User: The target is the protein with UniProt accession Q12XB4: MLDFVGLGLFDEKDISLKGLEKIHNADKVYVEFYTSILMGTDLEKMEMLYKKKITVLSREDVEQHAEDWLVDAKDSNVVFLTGGDTMVSTTHVDLRLRAADMGIKTTLIHGASIASAICGLSGLQNYRFGKSVTIPHPYVSNRGVRVVSQTPYDTIKNNIEAGLHTAVFLDIDKDKGYMTVNQAMEILLEVEGKLGEGVMVDRLAVGIARAGSPSPVVKADYIEALRDYYLGGPLHIVVIPAELHFVEAEALVKLAGAPEGILENID

The starting nanobody is: EVQLVESGGGVVQPGGSLRLSCAASGFTVSSNYLYWYRQAAGIERELIASIWSYGSTYYVDSVKGRFTISRDNSENTMYLQMNSLRAEDTGLYYCARVKYTYDSSGYRRYTFDYWGQGTLVTVSS

Computed backbone of the complex, before any changes:
């Protein structure tokens, strides 16, 4: 059988008791680190706490060669670990479908997801979120031209027009590192400068750092000001609010330090 | 010792092009915030463009689409490509380095700590 176990937000202690029980009863434990990163832990700490050897699978192992390790679940207990919650913002439903075709029973043991954590940390209501987007690191083309993706700007614009908040994930790159809220604000302002549509003018944003840690940072301000605010170490995420309900605006002021003036614009 | 040296100024007709250079010594252009300013006769220096350490660029409205700021890390030099020049672009062009510190509220405070001597651009028919 194959148990999918969510690792939660931050460190090895975020696993549920049910998830830990599945690990203890497992014959083989696999993990992937390519869909998410737990900043408060590493493989050695996980193995030490869980008291199990854990095999890391690459994207290729999971997406192209899944049957090479799925076959183990036909006659033994296999656990597959993923950061956050098992199926959220991943393509791992494909693994469940493949397992079903092979006659393998699957279960889901949930973990805390960043998708829900940003709602609690910001005070913004989950049903008011639209399509999420990732801001990729800009790059320089072979001809020396700087390329900056317009897609995050357009996604935010469309969500705002629909009255929906945007969860904005920030790129991770081996060479360029973890994108910061500061860099994300710079990119959005750079694209605004090119398009001139006003979407990022006087626009509130929420910067969140180290969600799930003992001391996360949540800071709301207008994009130009937030560009200059120090949130500390990774991982960072951005939320762009659309039209705020009174309770949402009050939460941003009281919990995230948003300018009090935003309360004057609420119906 | 930190120095910024501008070059590439000259006389050009309206509609023409020039490329200004800002050669840096004593620091690395790729890890700093660099600005172009210009000063017309009788007017205070005005910001026209900037390039930040992450590579983000900014332009004032009067030069958007006509001017392009860039840098070459191997030459340790910042550039300003100026196209479709107009008479009002005439002036002394400076490059400057900007640094920041964090204040007690957690926000950046920017300071201009080094300036070049300037290069003259004249746009006349």
């Amino acid at each position: 059988m194959l148990d999918f176990v969510g690792l939660g937000l931050f460190d090895e202690k975020d696993i549920s008791l049910k998830g830990l029980e599945k690990i203890h009863n497992a014959d083989k434990v696999y993990v992937e680190f390519y869909t998410s990163i737990l900043m408060g832990t590493d493989l050695e700490k996980m193995e030490m706490l869980y008291k199990k050897k854990i095999t890391v699978l690459s994207r290729e192992d999971v997406e192209q060669h899944a049957e090479d390790w799925l076959v183990d679940a036909k006659d033994s207990n296999v656990v597959f670990l993923t950061g956050g919650d098992t199926m959220v913002s991943t393509t791992h439903v494909d693994l469940r479908l493949r397992a079903a075709d092979m006659g393998i029973k699957t279960t889901l043991i949930h973990g805390a997801s960043i998708a829900s954590a940003i709602c609690g940390l910001s005070g913004l209501q989950n049903y008011r979120f639209g399509k999420s987007v990732t801001i990729p690191h800009p790059y320089v083309s072979n001809r020396g031209v700087r390329v900056v993706s317009q897609t995050p700007y357009d996604t935010i614009k469309n969500n705002i027009e629909a009255g929906l908040h945007t969860a904005v994930f920030l790129d991770i790159d081996k060479d360029k590192g973890y994108m910061t809220v500061n860099q994300a604000m710079e990119i959005l302002l750079e694209v605004e400068g090119k398009l001139g549509e006003g979407v990022m003018v006087d626009r509130l944003a929420v910067g969140i750092a180290r969600a799930g840690s003992p001391s996360p940072v949540v800071k709301a301000d207008y994009i130009e000001a937030l560009r200059d605010y120090y949130l500390g170490g990774p991982l960072h995420i951005v939320v762009i609010p659309a039209e705020l309900h009174f309770v949402e605006a009050e939460a941003l002021v009281k919990l995230a330090g948003a300018p009090e003036g935003i309360l004057e614009n609420i119906d | 010792e930190v120095q910024l040296v501008e070059s590439g100024g000259g006389v050009v007709q309206p509609g023409g092009s020039l490329r200004l250079s800002c050669a840096a010594s004593g620091f690395t252009v790729s890890s700093n915030y660099l600005y172009w300013y210009r000063q017309a006769a009788g007017i205070e220096r005005e910001l026209i463009a900037s390039i930040w350490s992450y590579g983000s660029t900014y332009y004032v409205d009067s030069v958007k689409g006509r001017f392009t700021i860039s840098r070459d890390n191997s030459e340790n030099t910042m550039y300003l490509q100026m196209n479709s020049l107009r008479a009002e672009d005439t002036g002394l062009y400076y490059c400057a380095r900007v640094k920041y510190t964090y204040d007690s509220s957690g926000y950046r405070r920017y300071t201009f700590d080094y300036w070049g001597q300037g290069t003259l651009v004249t746009v006349s028919s």

Where does it sit?

Expert: Its CDR2 meets the target's His137 loop and Glu186 helix, while CDR3 lies along target residues Lys219 to Tyr230. Numbering is sequential along each chain. All structures and outcomes here are computed, not measured.

User: Can I make Y54S/Y102M/Y110K without losing binding?

Expert: No, predicted binding drops sharply. Binder Tyr54 hydrogen-bonds to target His137, Tyr102 rests on target Tyr230, and Tyr110 hydrogen-bonds to target Asp228. Without these rings no reliable pose emerges, though no single change can be blamed.

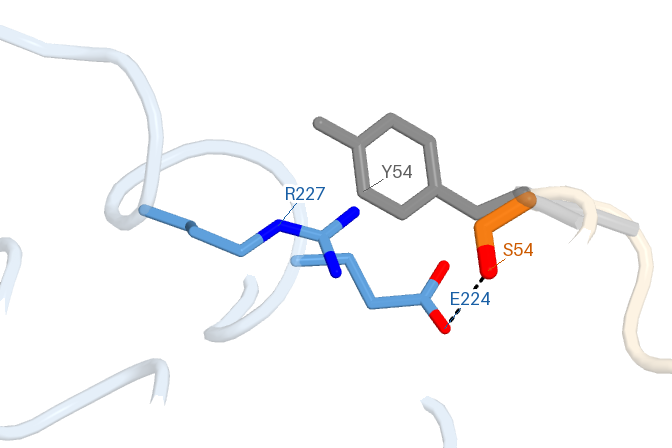
Y54S near target Glu224 and Arg227, old binder overlaid on the new pose, with the old side chain gray, the new orange and target residues blue. Throughout, dashed lines are the polar contacts of just the one model drawn; the text counts only contacts that most of the models share.

User: Would you expect Y102F/Y107H/R108L to help?

Expert: No, it should greatly hinder engagement. Binder Tyr107 hydrogen-bonds to target Lys219 and Asp221, and Arg108 forms a salt bridge with target Asp228. The mutant's placement is uncertain, plausibly because histidine is shorter and leucine uncharged.

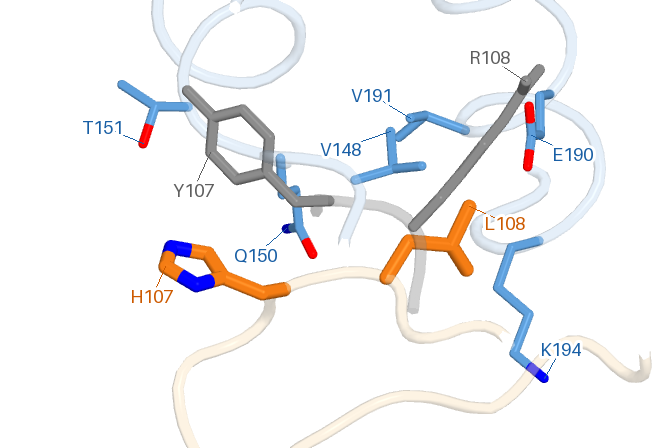
R108L/Y107H near target Val148, Glu190 and Lys194, old binder overlaid on the new pose.

User: Does W52Y/T111Y/Y114H impair binding?

Expert: No, predicted binding improves, making this the running best. Tyr52 lies against target Glu186 and Arg227 as tryptophan did, while positions 111 and 114 make no lasting contact. The gain may be indirect: binder Ser56 now hydrogen-bonds to target Glu190, and binder Tyr58 to Glu186's backbone while leaning on Leu189.

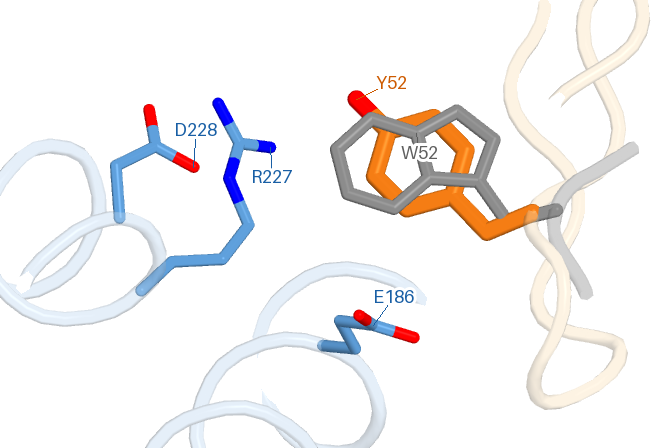
W52Y with target Glu186, Arg227 and Asp228.

User: What happens with S31Y/Y100S/H114S?

Expert: Predicted binding falls steeply, with no dependable pose. None of the replaced residues steadily touches the target, so contacts don't explain it.

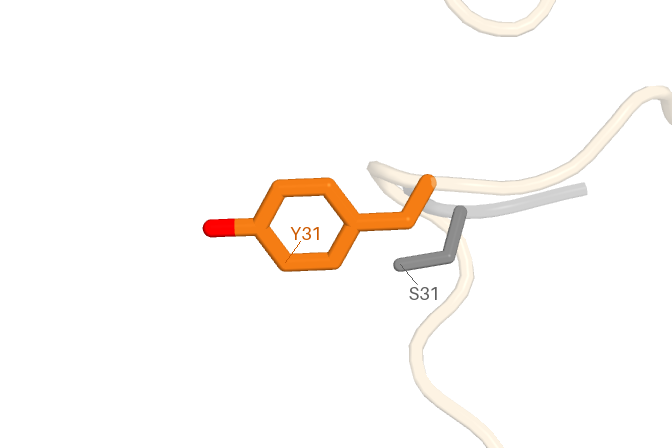
S31Y, with no target residue nearby.

User: Does K99T/R109T strengthen or weaken binding?

Expert: It is predicted to weaken it. Neither position contacts the target before or after, suggesting an indirect effect. Binder Tyr33 gains a hydrogen bond to target Glu186, but binder Tyr52 leaves target Arg227.

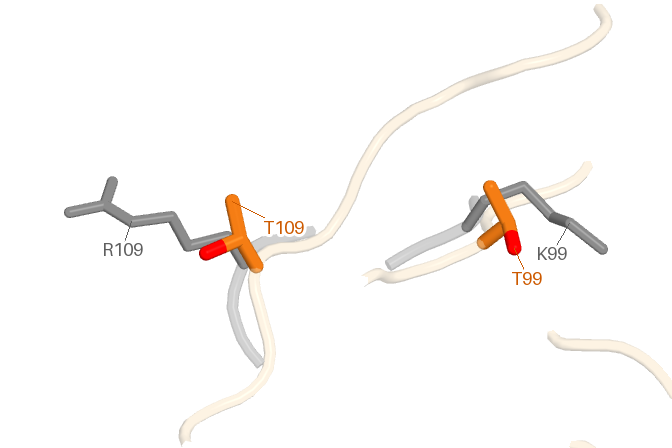
K99T/R109T, with no target residue nearby.

User: What's the verdict on Y58W?

Expert: Unfavourable, with much weaker predicted binding. Tyr58's contacts with target Glu186 and Leu189 vanish, as does binder Ser56's bond to Glu190. Tryptophan's double ring is probably too bulky to settle against this helix.

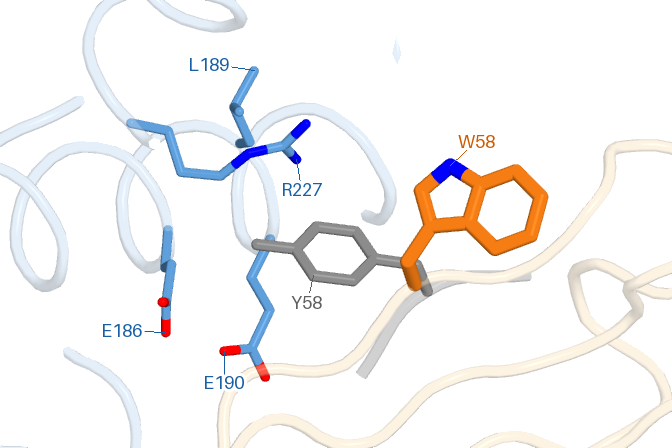
Y58W with target Glu186, Leu189, Glu190 and Arg227.

User: Can I safely order S50R/S105E/R109T?

Expert: No, predicted binding drops heavily. Unlike serine, Arg50 approaches target Arg227, where like charges may repel. Binder Tyr52 loses Arg227, and Tyr58 loses target Glu186 and Leu189. Position 105 still grazes target Tyr229, and 109 stays out of contact.

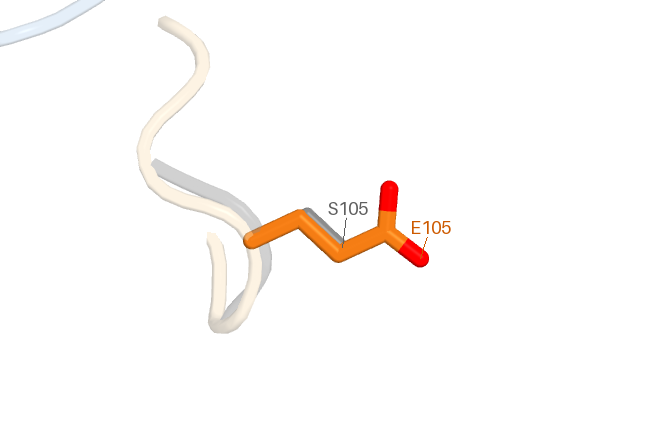
S105E, with no target residue nearby.

User: Should N32Y/S50Y/T57H/Y58F help engagement?

Expert: Yes, it is predicted to help, and becomes the running best. Phe58 gives up tyrosine's hydrogen bond but lies across target Glu186, Leu189 and Glu190, whose side-chain carbons may suit a nonpolar ring. Tyr50 brushes target Arg227, His57 grazes target Arg146 and Glu190, and Tyr32 makes no lasting contact. Binder Ser56 trades its Glu190 bond for packing against Glu186. Credit can't be divided among the changes.

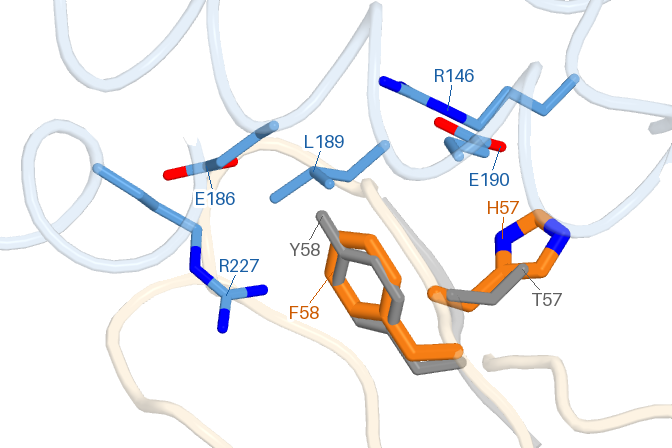
Y58F/T57H with target Arg146, Glu186, Leu189 and Glu190.

User: Does V29I/S31D/S56T/Y111H impair binding?

Expert: No, predicted binding improves slightly, giving a new running best. Thr56 keeps serine's hydrogen bond to target Glu186, loses one to Arg146, and adds packing against Ile187 and Glu190, plausibly through its extra methyl. The other changed positions stay off the interface.

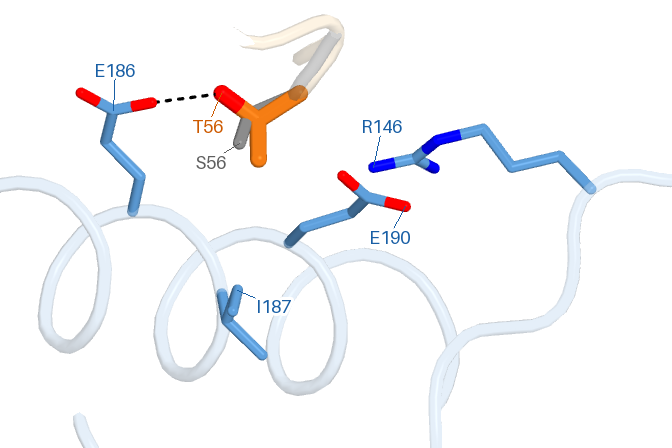
S56T with target Arg146, Glu186, Ile187 and Glu190.

User: What happens with I29V/Y50F?

Expert: Predicted binding plunges, leaving no trustworthy pose. Ile29 has no steady contact and Tyr50 only brushes target Arg227, so contacts hardly explain why losing a methyl and a hydroxyl costs so much.

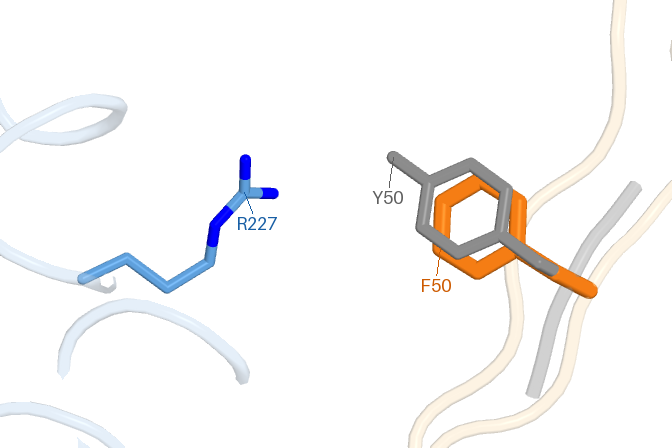
Y50F with target Arg227.

User: Does K99R/R109K strengthen or weaken binding?

Expert: Neither; predicted binding stays about the same. Both positions remain positive and out of contact, and the running best stands.

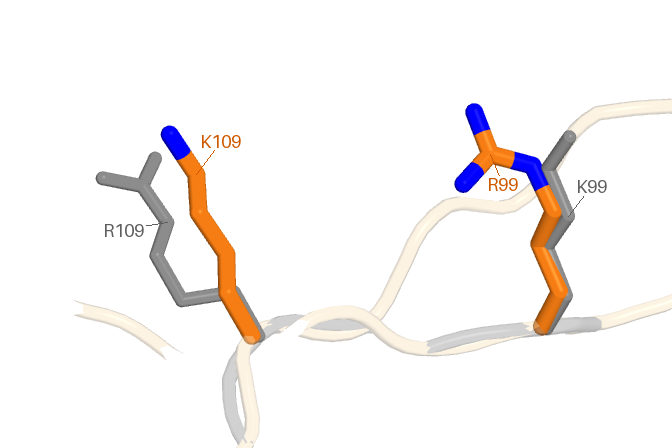
K99R/R109K, with no target residue nearby.

User: What's the verdict on I29V/T56S/R109K?

Expert: Mildly unfavourable, with slightly weaker predicted binding. Ser56 still bonds to target Glu186 but loses Ile187 and Glu190, consistent with threonine's methyl being useful. Positions 29 and 109 make no lasting contact.

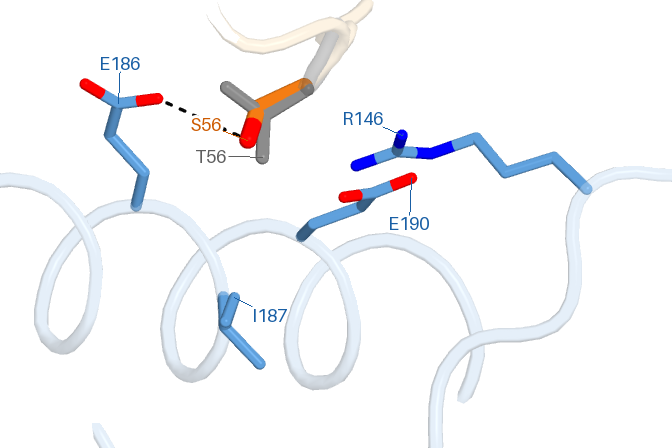
T56S with target Arg146, Glu186, Ile187 and Glu190.

User: Can I make R109K alone without losing binding?

Expert: Yes, predicted binding holds steady, though the change isn't carried forward. Neither side chain engages the target, and the charge is preserved.

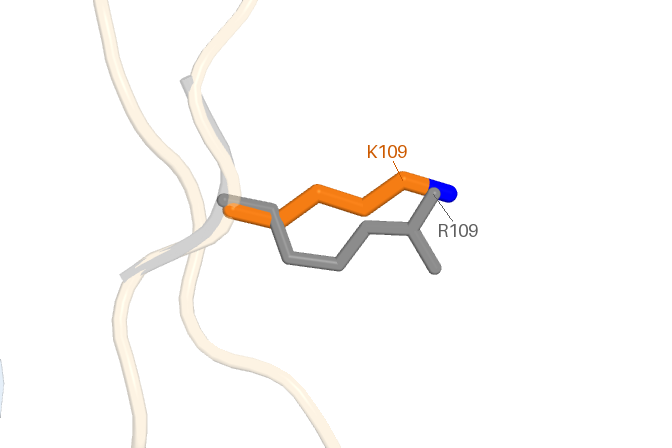
R109K, with no target residue nearby.

User: Would you expect R108H to help?

Expert: No, it should severely hinder engagement. Arg108 lies against target Asn182 and holds Asp228 through a salt bridge and a backbone hydrogen bond. Histidine, shorter and mostly neutral, probably can't replace it, and no convincing pose results.

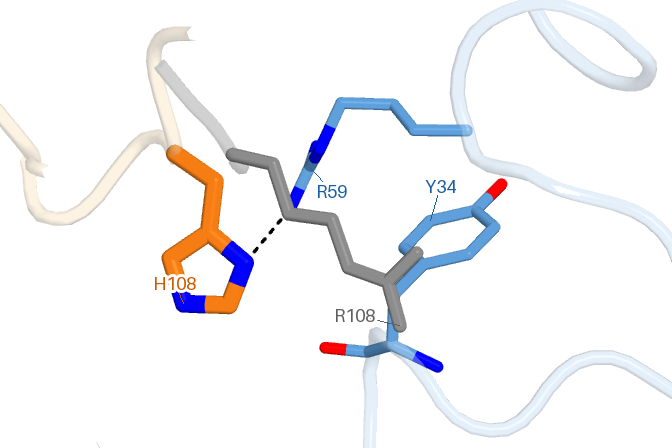
R108H near target Tyr34 and Arg59, old binder overlaid on the new pose.

User: Does K99R alone impair binding?

Expert: No, predicted binding edges up, making this the running best. Neither residue steadily touches the target, so the slight gain is unexplained, and it doesn't appear alongside R109K.

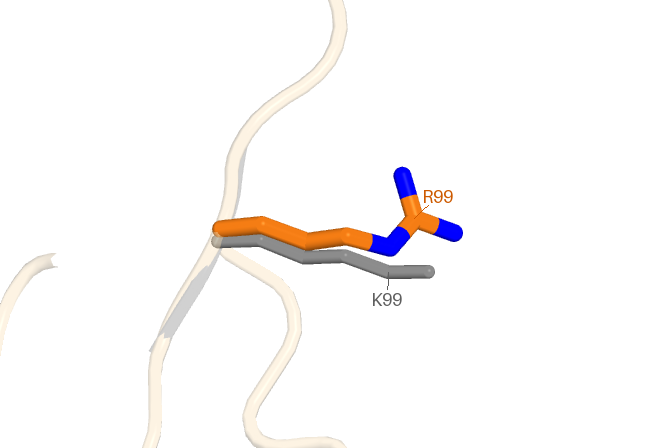
K99R, with no target residue nearby.

User: What happens with Y50Q/Y54Q/Y107W?

Expert: Predicted binding falls a long way, with no reliable pose. Glutamines replace Tyr50, beside target Arg227, and Tyr54, nestled between the target's His137 loop and Glu186 helix. Trp107 lacks the hydroxyl for bonding to target Lys219 and Asp221. Any of these could be responsible.

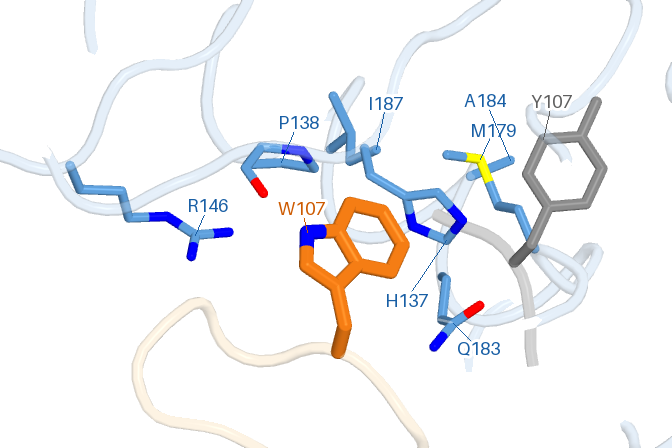
Y107W near target His137, Pro138 and Gln183, old binder overlaid on the new pose.

User: Does I29V alone strengthen or weaken binding?

Expert: Neither; predicted binding is about level, so the running best keeps Ile29. Neither residue contacts the target. This points to Y50F as the likelier cause of the I29V/Y50F loss, and to T56S in I29V/T56S/R109K.

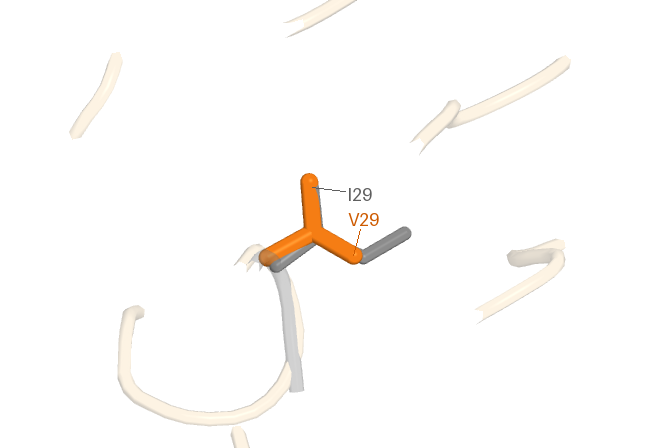
I29V, with no target residue nearby.

User: What's the verdict on I29V/R99K/S105T?

Expert: Slightly unfavourable for predicted binding. Thr105 skims target Tyr229 as serine does, and the other positions make no lasting contact. Undoing K99R may account for the dip.

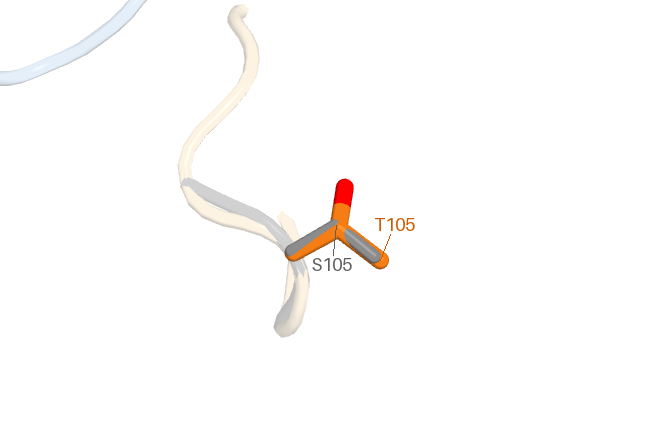
S105T, with no target residue nearby.

User: Which design is best overall?

Expert: The one carrying V29I/S31D/N32Y/S50Y/W52Y/S56T/T57H/Y58F/K99R/T111H/Y114H, predicted to bind far better than the start, with a confidently modelled interface: EVQLVESGGGVVQPGGSLRLSCAASGFTISDYYLYWYRQAAGIERELIAYIYSYGTHFYVDSVKGRFTISRDNSENTMYLQMNSLRAEDTGLYYCARVRYTYDSSGYRRYHFDHWGQGTLVTVSS

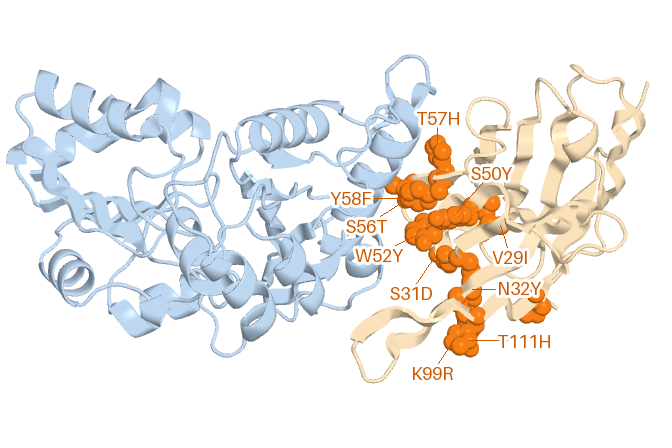
The final complex, target pale blue and binder pale orange, with side chains that differ from the start as orange spheres.

User: What does this target want from a binder?

Expert: In CDR2, the predictions favour aromatic rings around a small hydrogen-bonding residue. Tyr52 covers target Glu186 and Arg227, Tyr54 bonds to target His137, and Phe58 spans target Glu186, Leu189 and Glu190. Among them, Thr56 bonds to target Glu186, and Gly55's backbone to target Arg146.

In CDR3, they favour tyrosines and a long, positive side chain: Tyr107 reaching target Lys219 and Asp221, Arg108 and Tyr110 on target Asp228, and Tyr102 and Gly106's backbone on target Tyr230. These tyrosines are only changed in combination, so their individual worth is uncertain.

The predictions argue most directly against tryptophan at binder position 58 and histidine at 108, and less directly against arginine, phenylalanine or glutamine at 50, where they favour tyrosine. They also favour caution with loop residues outside the interface, since changing those can still cost the pose.